# Fitting a nanobody to ribosome-binding factor A

The site on ribosome-binding factor A from Similichlamydia poses a mixed chemical problem. Charged helical surfaces adjoin loops that offer both backbone hydrogen-bonding groups and hydrophobic side chains. A binder must cover the nonpolar parts while compensating for the water it strips from the polar ones.

Target sequence: MRRRKARLDSLLREVIGEVIRDRVADPRVSSFLTITEVDVSPDLRRARVGVSILGSQEEREVTLRTLQNMSKFVGTEAARLVTLRYFPSLQFFSDRRIEEAARLEELLRQANYTG

Starting nanobody (VHH): QVQLVETGGGLVQAGGSLRLSCVASGGTFSIYNMGWFRQAPGKERDFVAGIKWSDGKTYYQDSVKGRFTISRDNAKNTVYLQMNSLKPEDTAVYYCKALILRPGRPGPGENVWGRGTLVTVSS

Predicted complex (target, then binder):
């Protein structure tokens, strides 16, 4: 069960990322984003999709809103790339963990390496 | 039909530099944005750097900030990626991507990808 969920989460992250990079051409959606995680619910009906979006706060908000408004389109396109009977509905959220990790790494570089 | 052609890849020693170029051509179009992605063996294609054509704003993945610089030549429909302080972890096929708009076509734009150029950074 946990192995199947982990494989499903990883598969959906790949295909959703591909759809957004290749099939979403709305200028309101930032081309400069990364899908960081997918978490499929236990009943397989919903999936939370983490996105790291580069840009101003306004650009991030517009991107998230637009992705959510087109979530059925993204789901339909992603479903064509997998063999699932029912594709989960997608909920997008802003994932700032990559930004936090990069900030920590920068602080360590500024403090110089002390071995 | 719009084509993107990347040049400038090659083999370089760690700490070295390379400059990638990508030219968009083919028919009548305007560029909304252009950027670079990379794919290391066995990994997903990841965003590296991008530029919005209307205002020239630049965007960088945190792992390349301070080392890579994206720039453009509007007249030539060209984007450049200056890669400095290269690390073995930067080894990948680098792909150019553009979101283009065509005059008189309603609806969303069109995503176009280049064929990629290999960058190998030896230790």
């Amino acid at each position: 069960m946990r192995r199947r969920k982990a494989r499903l989460d990883s598969l959906l992250r790949e295909v959703i990322g591909e759809v957004i990079r290749d099939r979403v051409a709305d200028p309101r959606v930032s081309s400069f984003l990364t899908i960081t995680e997918v978490d499929v619910s236990p009943d397989l009906r919903r999936a939370r999709v983490g996105v790291s979006i580069l840009g101003s706060q306004e650009e991030r908000e517009v991107t998230l809103r637009t992705l959510q408004n087109m979530s059925k389109f993204v789901g339909t396109e992603a479903a064509r790339l997998v063999t699932l009977r029912y594709f989960p509905s997608l909920q997008f959220f802003s994932d700032r963990r990559i930004e936090e990790a990069a900030r920590l790494e920068e602080l360590l570089r500024q403090a110089n390496y002390t071995g | 039909q719009v084509q993107l052609v990347e040049t400038g890849g090659g083999l370089v020693q760690a700490g070295g530099s390379l400059r990638l170029s990508c030219v968009a051509s083919g028919g009548t179009f305007s560029i909304y944005n252009m950027g670079w992605f990379r794919q290391a063996p066995g990994k997903e294609r990841d965003f590296v750097a991008g530029i919005k054509w209307s205002d020239g704003k630049t965007y960088y993945q945190d792992s390349v900030k301070g080392r890579f610089t994206i720039s453009r030549d509007n007249a030539k429909n060209t984007v450049y990626l200056q890669m400095n302080s290269l690390k073995p972890e930067d080894t990948a096929v680098y792909y150019c991507k553009a979101l283009i708009l065509r005059p008189g076509r309603p609806g969303p734009g069109e995503n176009v990808w280049g064929r990629g150029t290999l960058v190998t950074v030896s230790s």

All structures and effects described here are computed predictions, untested by experiment. Numbering is sequential along each chain and follows no antibody scheme. Residues belong to the nanobody unless marked as the target's. Each variant is compared with its parent, the best design so far.

Initially, framework residues meet the charged surface: Glu44 pairs with target Arg13, while Phe37 and Trp113 lie against target Arg21. Phe47 and Tyr59 cover target Phe32 and Leu54. CDR3, the third complementarity-determining loop, follows the target backbone from Arg21 to Ala25.

## 1. p.Tyr59Ser

The CDR2 change p.Tyr59Ser is predicted to destabilize the complex greatly. In the parent, Tyr59 rests against target Phe32, Leu54, Gly55 and Glu59, and hydrogen-bonds to that glutamate. The variant has no reliable pose. Serine keeps a hydroxyl, but probably lacks the reach and surface to replace the ring.

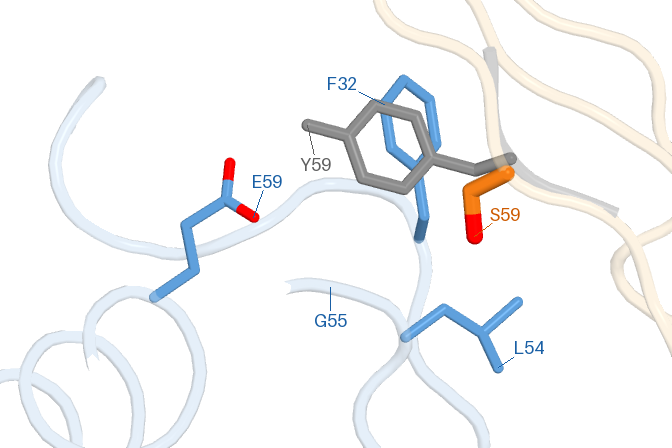
The p.Tyr59Ser change is laid onto the parent's pose, with the old side chain gray, the new one orange, and target Phe32, Leu54, Gly55 and Glu59 blue. Throughout, dashed lines are the polar contacts of just the one model drawn; the text goes by what most predictions agree on, which may be fewer bonds.

## 2. p.Pro108Gly

In CDR3, p.Pro108Gly is computed to be favorable, and this variant becomes the parent. Pro108 sits against target Ala25, which glycine only grazes, while elsewhere Lys57 gains a salt bridge to target Glu59. Glycine allows backbone angles that proline forbids, so a freer loop may let the nanobody settle better despite the reduced local contact.

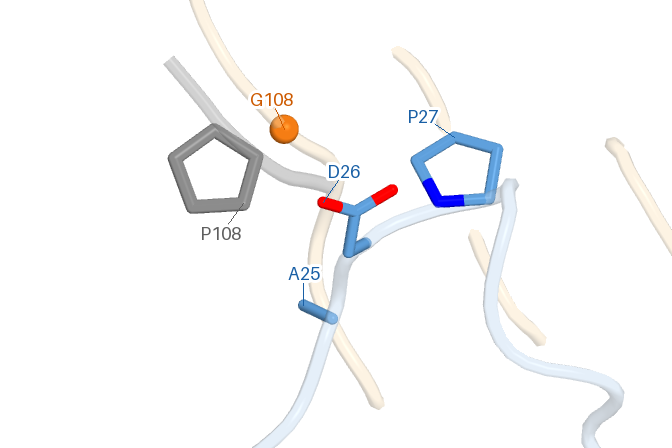
The p.Pro108Gly change appears beside target Ala25, Asp26 and Pro27.

## 3. p.Asn33Ser

Predicted stability is essentially unchanged by p.Asn33Ser in CDR1, so the parent stays. Both side chains hydrogen-bond to target Ser31, but only asparagine also leans on target Phe32. That extra packing appears to contribute little.

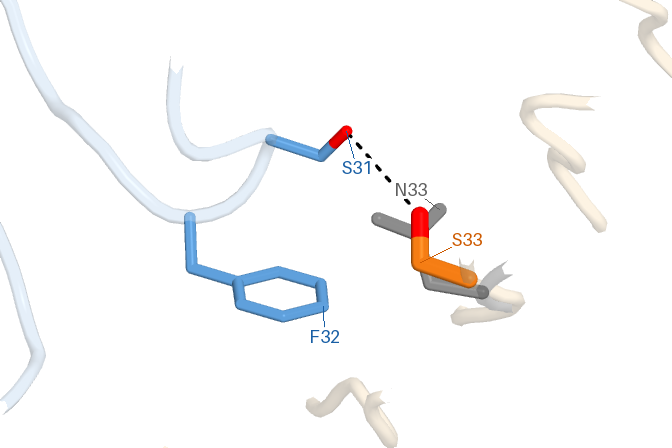
The p.Asn33Ser change is shown with target Ser31 and Phe32.

## 4. p.Gly50Asn

The CDR2 change p.Gly50Asn is computed to be strongly unfavorable. Gly50 just brushes target Phe32, and the variant cannot be placed with confidence. A glycine with little contact can still matter by leaving room, and asparagine may crowd the target's ring with a polar amide.

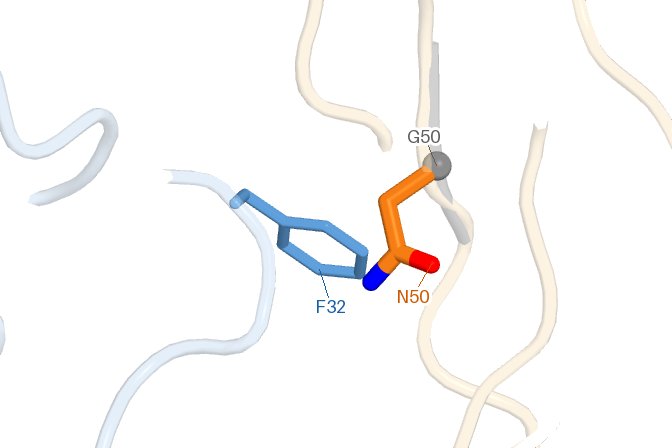
The p.Gly50Asn change is overlaid on the parent's pose near target Phe32.

## 5. p.Asn111Asp

A large destabilization is predicted for p.Asn111Asp in CDR3. The parent's Asn111 hydrogen-bonds to the backbone of target Asp22 and Val24, whereas the variant's contacts are uncertain. Aspartate is similar in shape but lacks the amide's hydrogen-bond donor. It would also bring negative charge toward backbone carbonyls and target Asp22, a plausible second penalty.

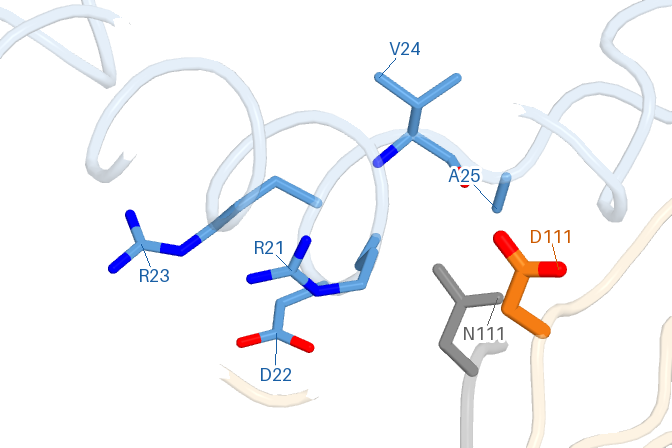
The p.Asn111Asp change is shown along target Arg21 to Ala25.

## 6. p.Lys97Asp

Reversing a CDR3 charge with p.Lys97Asp is computed to be highly unfavorable. Lys97 donates a hydrogen bond to the backbone of target Arg21. No dependable arrangement emerges with aspartate, which is much shorter and cannot donate that bond. Reach, charge or both could be responsible.

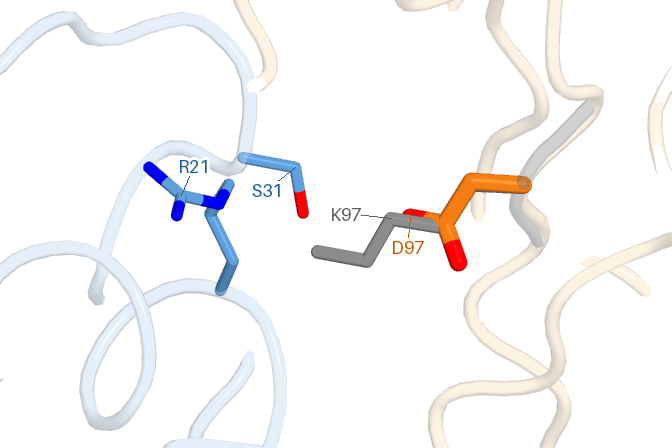
The p.Lys97Asp change is placed on the parent's pose with target Arg21 and Ser31.

## 7. p.Gly50Glu and p.Tyr59Phe

Together, p.Gly50Glu and p.Tyr59Phe are predicted to destabilize the complex severely, leaving its geometry uncertain. Glutamate adds bulk and charge where glycine skims target Phe32. Phenylalanine keeps the ring of Tyr59 but lacks the hydroxyl that bonds to target Glu59. Crowding at position 50 would agree with variant 4, although neither change is isolated here.

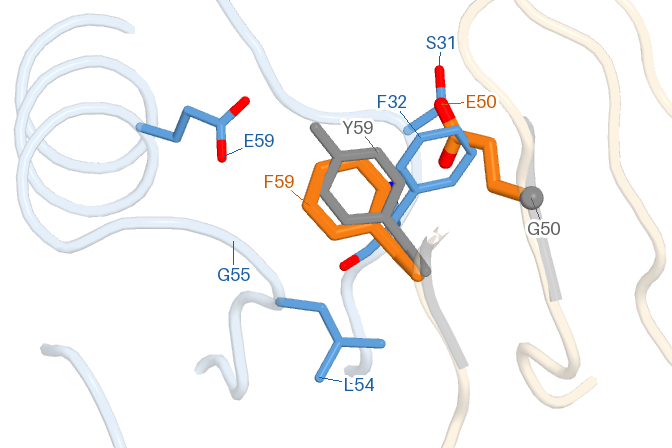
The p.Gly50Glu and p.Tyr59Phe changes are overlaid on the parent's pose with target Ser31, Phe32, Leu54, Gly55 and Glu59.

## 8. p.Leu99Thr and p.Asn111Asp

The CDR3 pair p.Leu99Thr and p.Asn111Asp is computed to be very unfavorable and yields no trustworthy pose. Threonine offers less hydrophobic surface where Leu99 meets target Ala25, and aspartate again removes the donor facing the target backbone. Since p.Asn111Asp is damaging alone, this result says little about threonine.

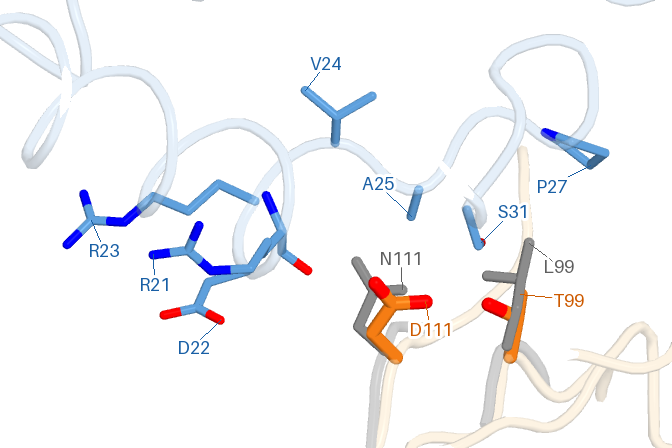
The p.Leu99Thr and p.Asn111Asp changes are laid onto the parent's pose beside target Arg21 to Ala25, Pro27 and Ser31.

## 9. p.Tyr59His and p.Lys97Arg

Combining p.Tyr59His with p.Lys97Arg is predicted to destabilize the complex greatly. Histidine offers a smaller, more polar ring to target Phe32 and Leu54. Arginine preserves the charge of Lys97 but brings a broader head group toward the backbone of target Arg21. Either could fit poorly, and the variant's placement is too uncertain to tell which.

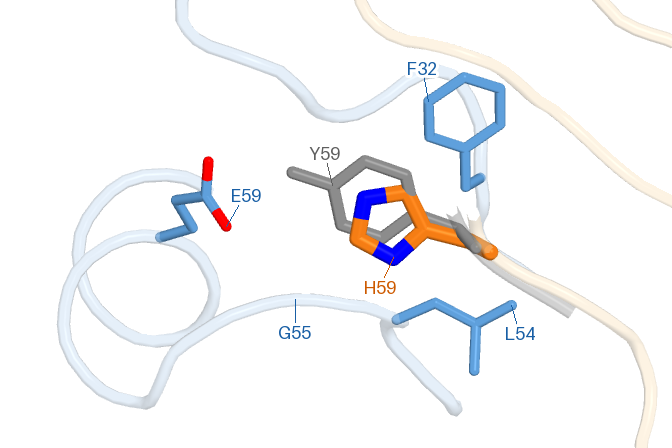
The p.Tyr59His change appears with target Phe32, Leu54, Gly55 and Glu59.

## 10. p.Tyr59Ala

On its own, p.Tyr59Ala is computed to be strongly unfavorable, with no convincing bound arrangement. Alanine removes both the ring covering target Phe32 and Leu54 and the hydroxyl reaching target Glu59. Taken with serine, it suggests that a small side chain is inadequate here, whether polar or not.

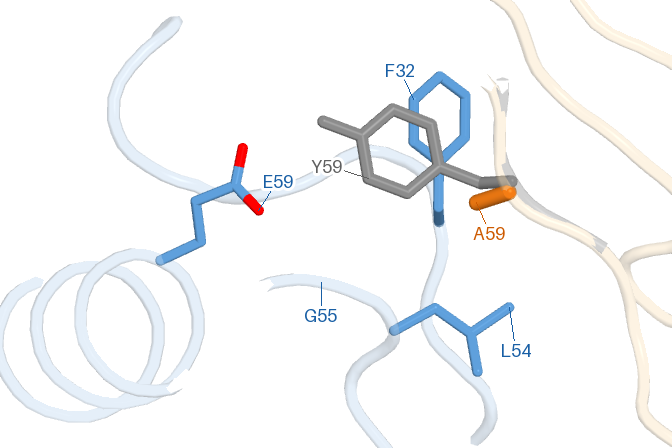
The p.Tyr59Ala change is set on the parent's pose among target Phe32, Leu54, Gly55 and Glu59.

## 11. p.Glu110Asp

Shortening a CDR3 side chain with p.Glu110Asp is predicted to destabilize the complex sharply. Glu110 has only marginal contact with target Ala25, and the variant's pose is unresolved. The contacts do not explain this result, though an effect on loop shape is possible.

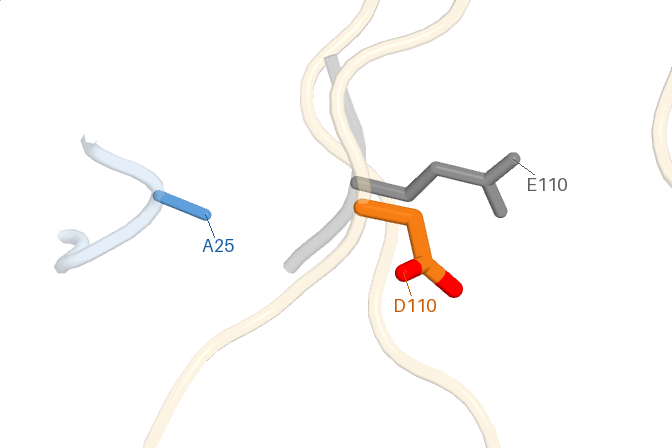
The p.Glu110Asp change is shown near target Ala25.

## 12. p.Asn33Asp and p.Gly104Asp

The pair p.Asn33Asp and p.Gly104Asp is predicted to stabilize the complex, and both changes pass into the new parent. Asp33 keeps the hydrogen bond to target Ser31 and the packing against target Phe32. Position 104 in CDR3 makes no persistent target contact before or after, and Lys97 loses its bond to the backbone of target Arg21. These contacts offer no clear reason for the gain, and neither change can be credited alone.

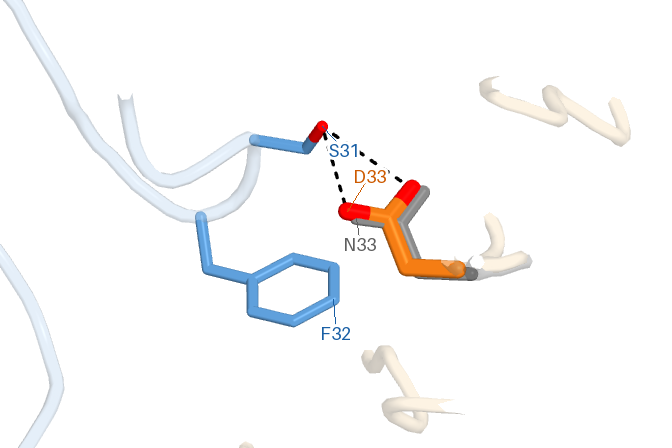
The p.Asn33Asp change appears beside target Ser31 and Phe32.

## 13. p.Lys52Tyr and p.Leu99Ile

A strongly unfavorable effect is computed for p.Lys52Tyr with p.Leu99Ile. In this parent, Lys52 of CDR2 forms a salt bridge with target Glu59, which neutral tyrosine cannot reproduce. Isoleucine branches closer to the backbone than leucine and may fit differently against target Ala25. The variant has no well-defined pose, and either change could be at fault.

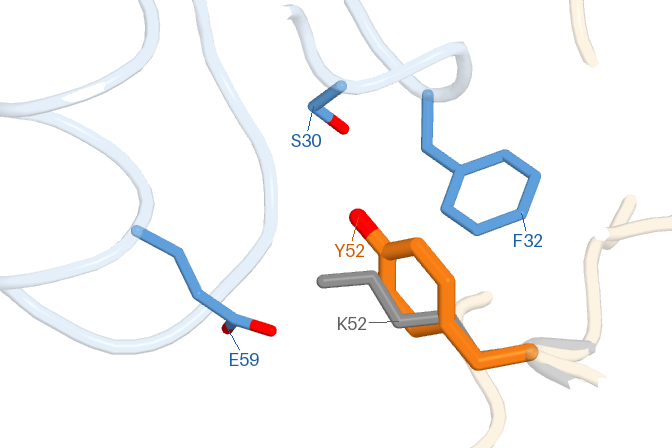
The p.Lys52Tyr change is overlaid on the parent's pose with target Ser30, Phe32 and Glu59.

## 14. p.Tyr59Ala and p.Gly109Arg

Pairing p.Tyr59Ala with p.Gly109Arg is predicted to destabilize the complex greatly. Ala59 still touches target Phe32 and Leu54 but loses target Gly55 and the bond to target Glu59. In CDR3, Arg109 trades glycine's backbone hydrogen bond with target Ala25 for packing against target Ala25 and Pro27.

Elsewhere, Lys52 gains contact with target Phe32, Leu99 reaches target Pro27, and Lys97 recovers its backbone bond. New contacts evidently need not make a better design. Given variant 10, losing tyrosine is the likely liability, while arginine's own effect is unknown.

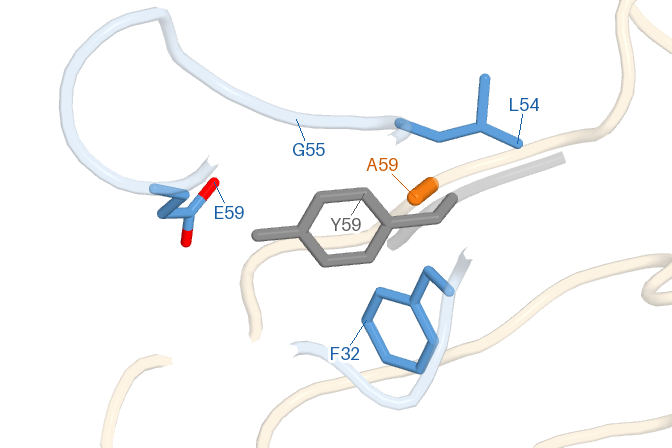
The p.Tyr59Ala change is shown with target Phe32, Leu54, Gly55 and Glu59.

## 15. p.Gly109Pro

The single change p.Gly109Pro is computed to be favorable and is carried forward. The backbone hydrogen bond with target Ala25 disappears, and the new ring rests on target Pro27. Lys97 regains its bond to the backbone of target Arg21, and Trp113 gains packing against that same arginine. Nonpolar contact and a stiffer loop may together outweigh the lost bond.

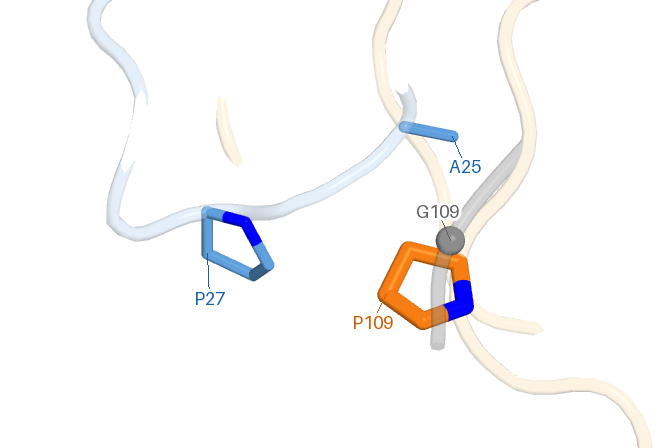
The p.Gly109Pro change appears with target Ala25 and Pro27.

## 16. p.Pro109Ile and p.Asn111Thr

Together, p.Pro109Ile and p.Asn111Thr are predicted to destabilize the complex, so the parent stays. Ile109 keeps contact with target Pro27 and adds target Ala25. Thr111, however, only skims the stretch where Asn111 bonds to the backbone of target Arg21, Asp22 and Val24. Losing those bonds is a plausible cause, though giving up proline's rigidity may also matter.

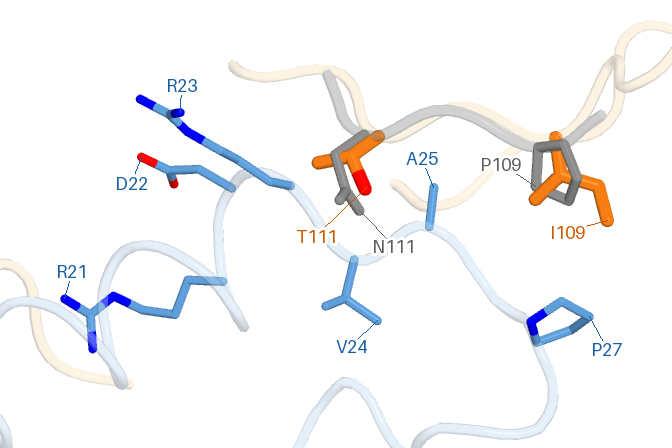
The p.Pro109Ile and p.Asn111Thr changes are shown along target Arg21 to Ala25 and Pro27.

## The resulting design

The best design is variant 15, which carries p.Asn33Asp, p.Gly104Asp, p.Pro108Gly and p.Gly109Pro. It is computed to be far more favorable than the start, and its interface is modelled with confidence.

Final sequence: QVQLVETGGGLVQAGGSLRLSCVASGGTFSIYDMGWFRQAPGKERDFVAGIKWSDGKTYYQDSVKGRFTISRDNAKNTVYLQMNSLKPEDTAVYYCKALILRPDRPGGPENVWGRGTLVTVSS

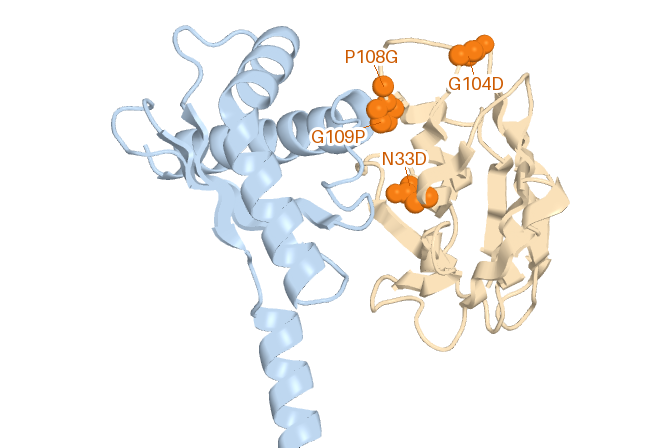
The whole final complex shows the target in pale blue and the nanobody in pale orange, with side chains that differ from the start as orange spheres.

## What this target wants from a binder

At target Phe32 and Leu54, the predictions favor aromatic cover from Tyr59, whose hydroxyl joins Lys52 in engaging target Glu59, and the room left by Gly50. Position 33 accepts a small hydrogen-bonding partner for target Ser31, with aspartate favored in combination with Asp104.

Along target Arg21 to Val24, they favor hydrogen-bond donors that reach the backbone, namely Lys97 and Asn111. Near target Ala25 and Pro27, they favor nonpolar contact from Leu99 and Pro109, with glycine at 108. Framework residues Phe37, Glu44, Phe47 and Trp113, along with Tyr32 in CDR1, complete the modelled interface, although no variant tests them.

The predictions argue against small residues at nanobody position 59, added polar bulk at 50, and aspartate at 97, 110 or 111.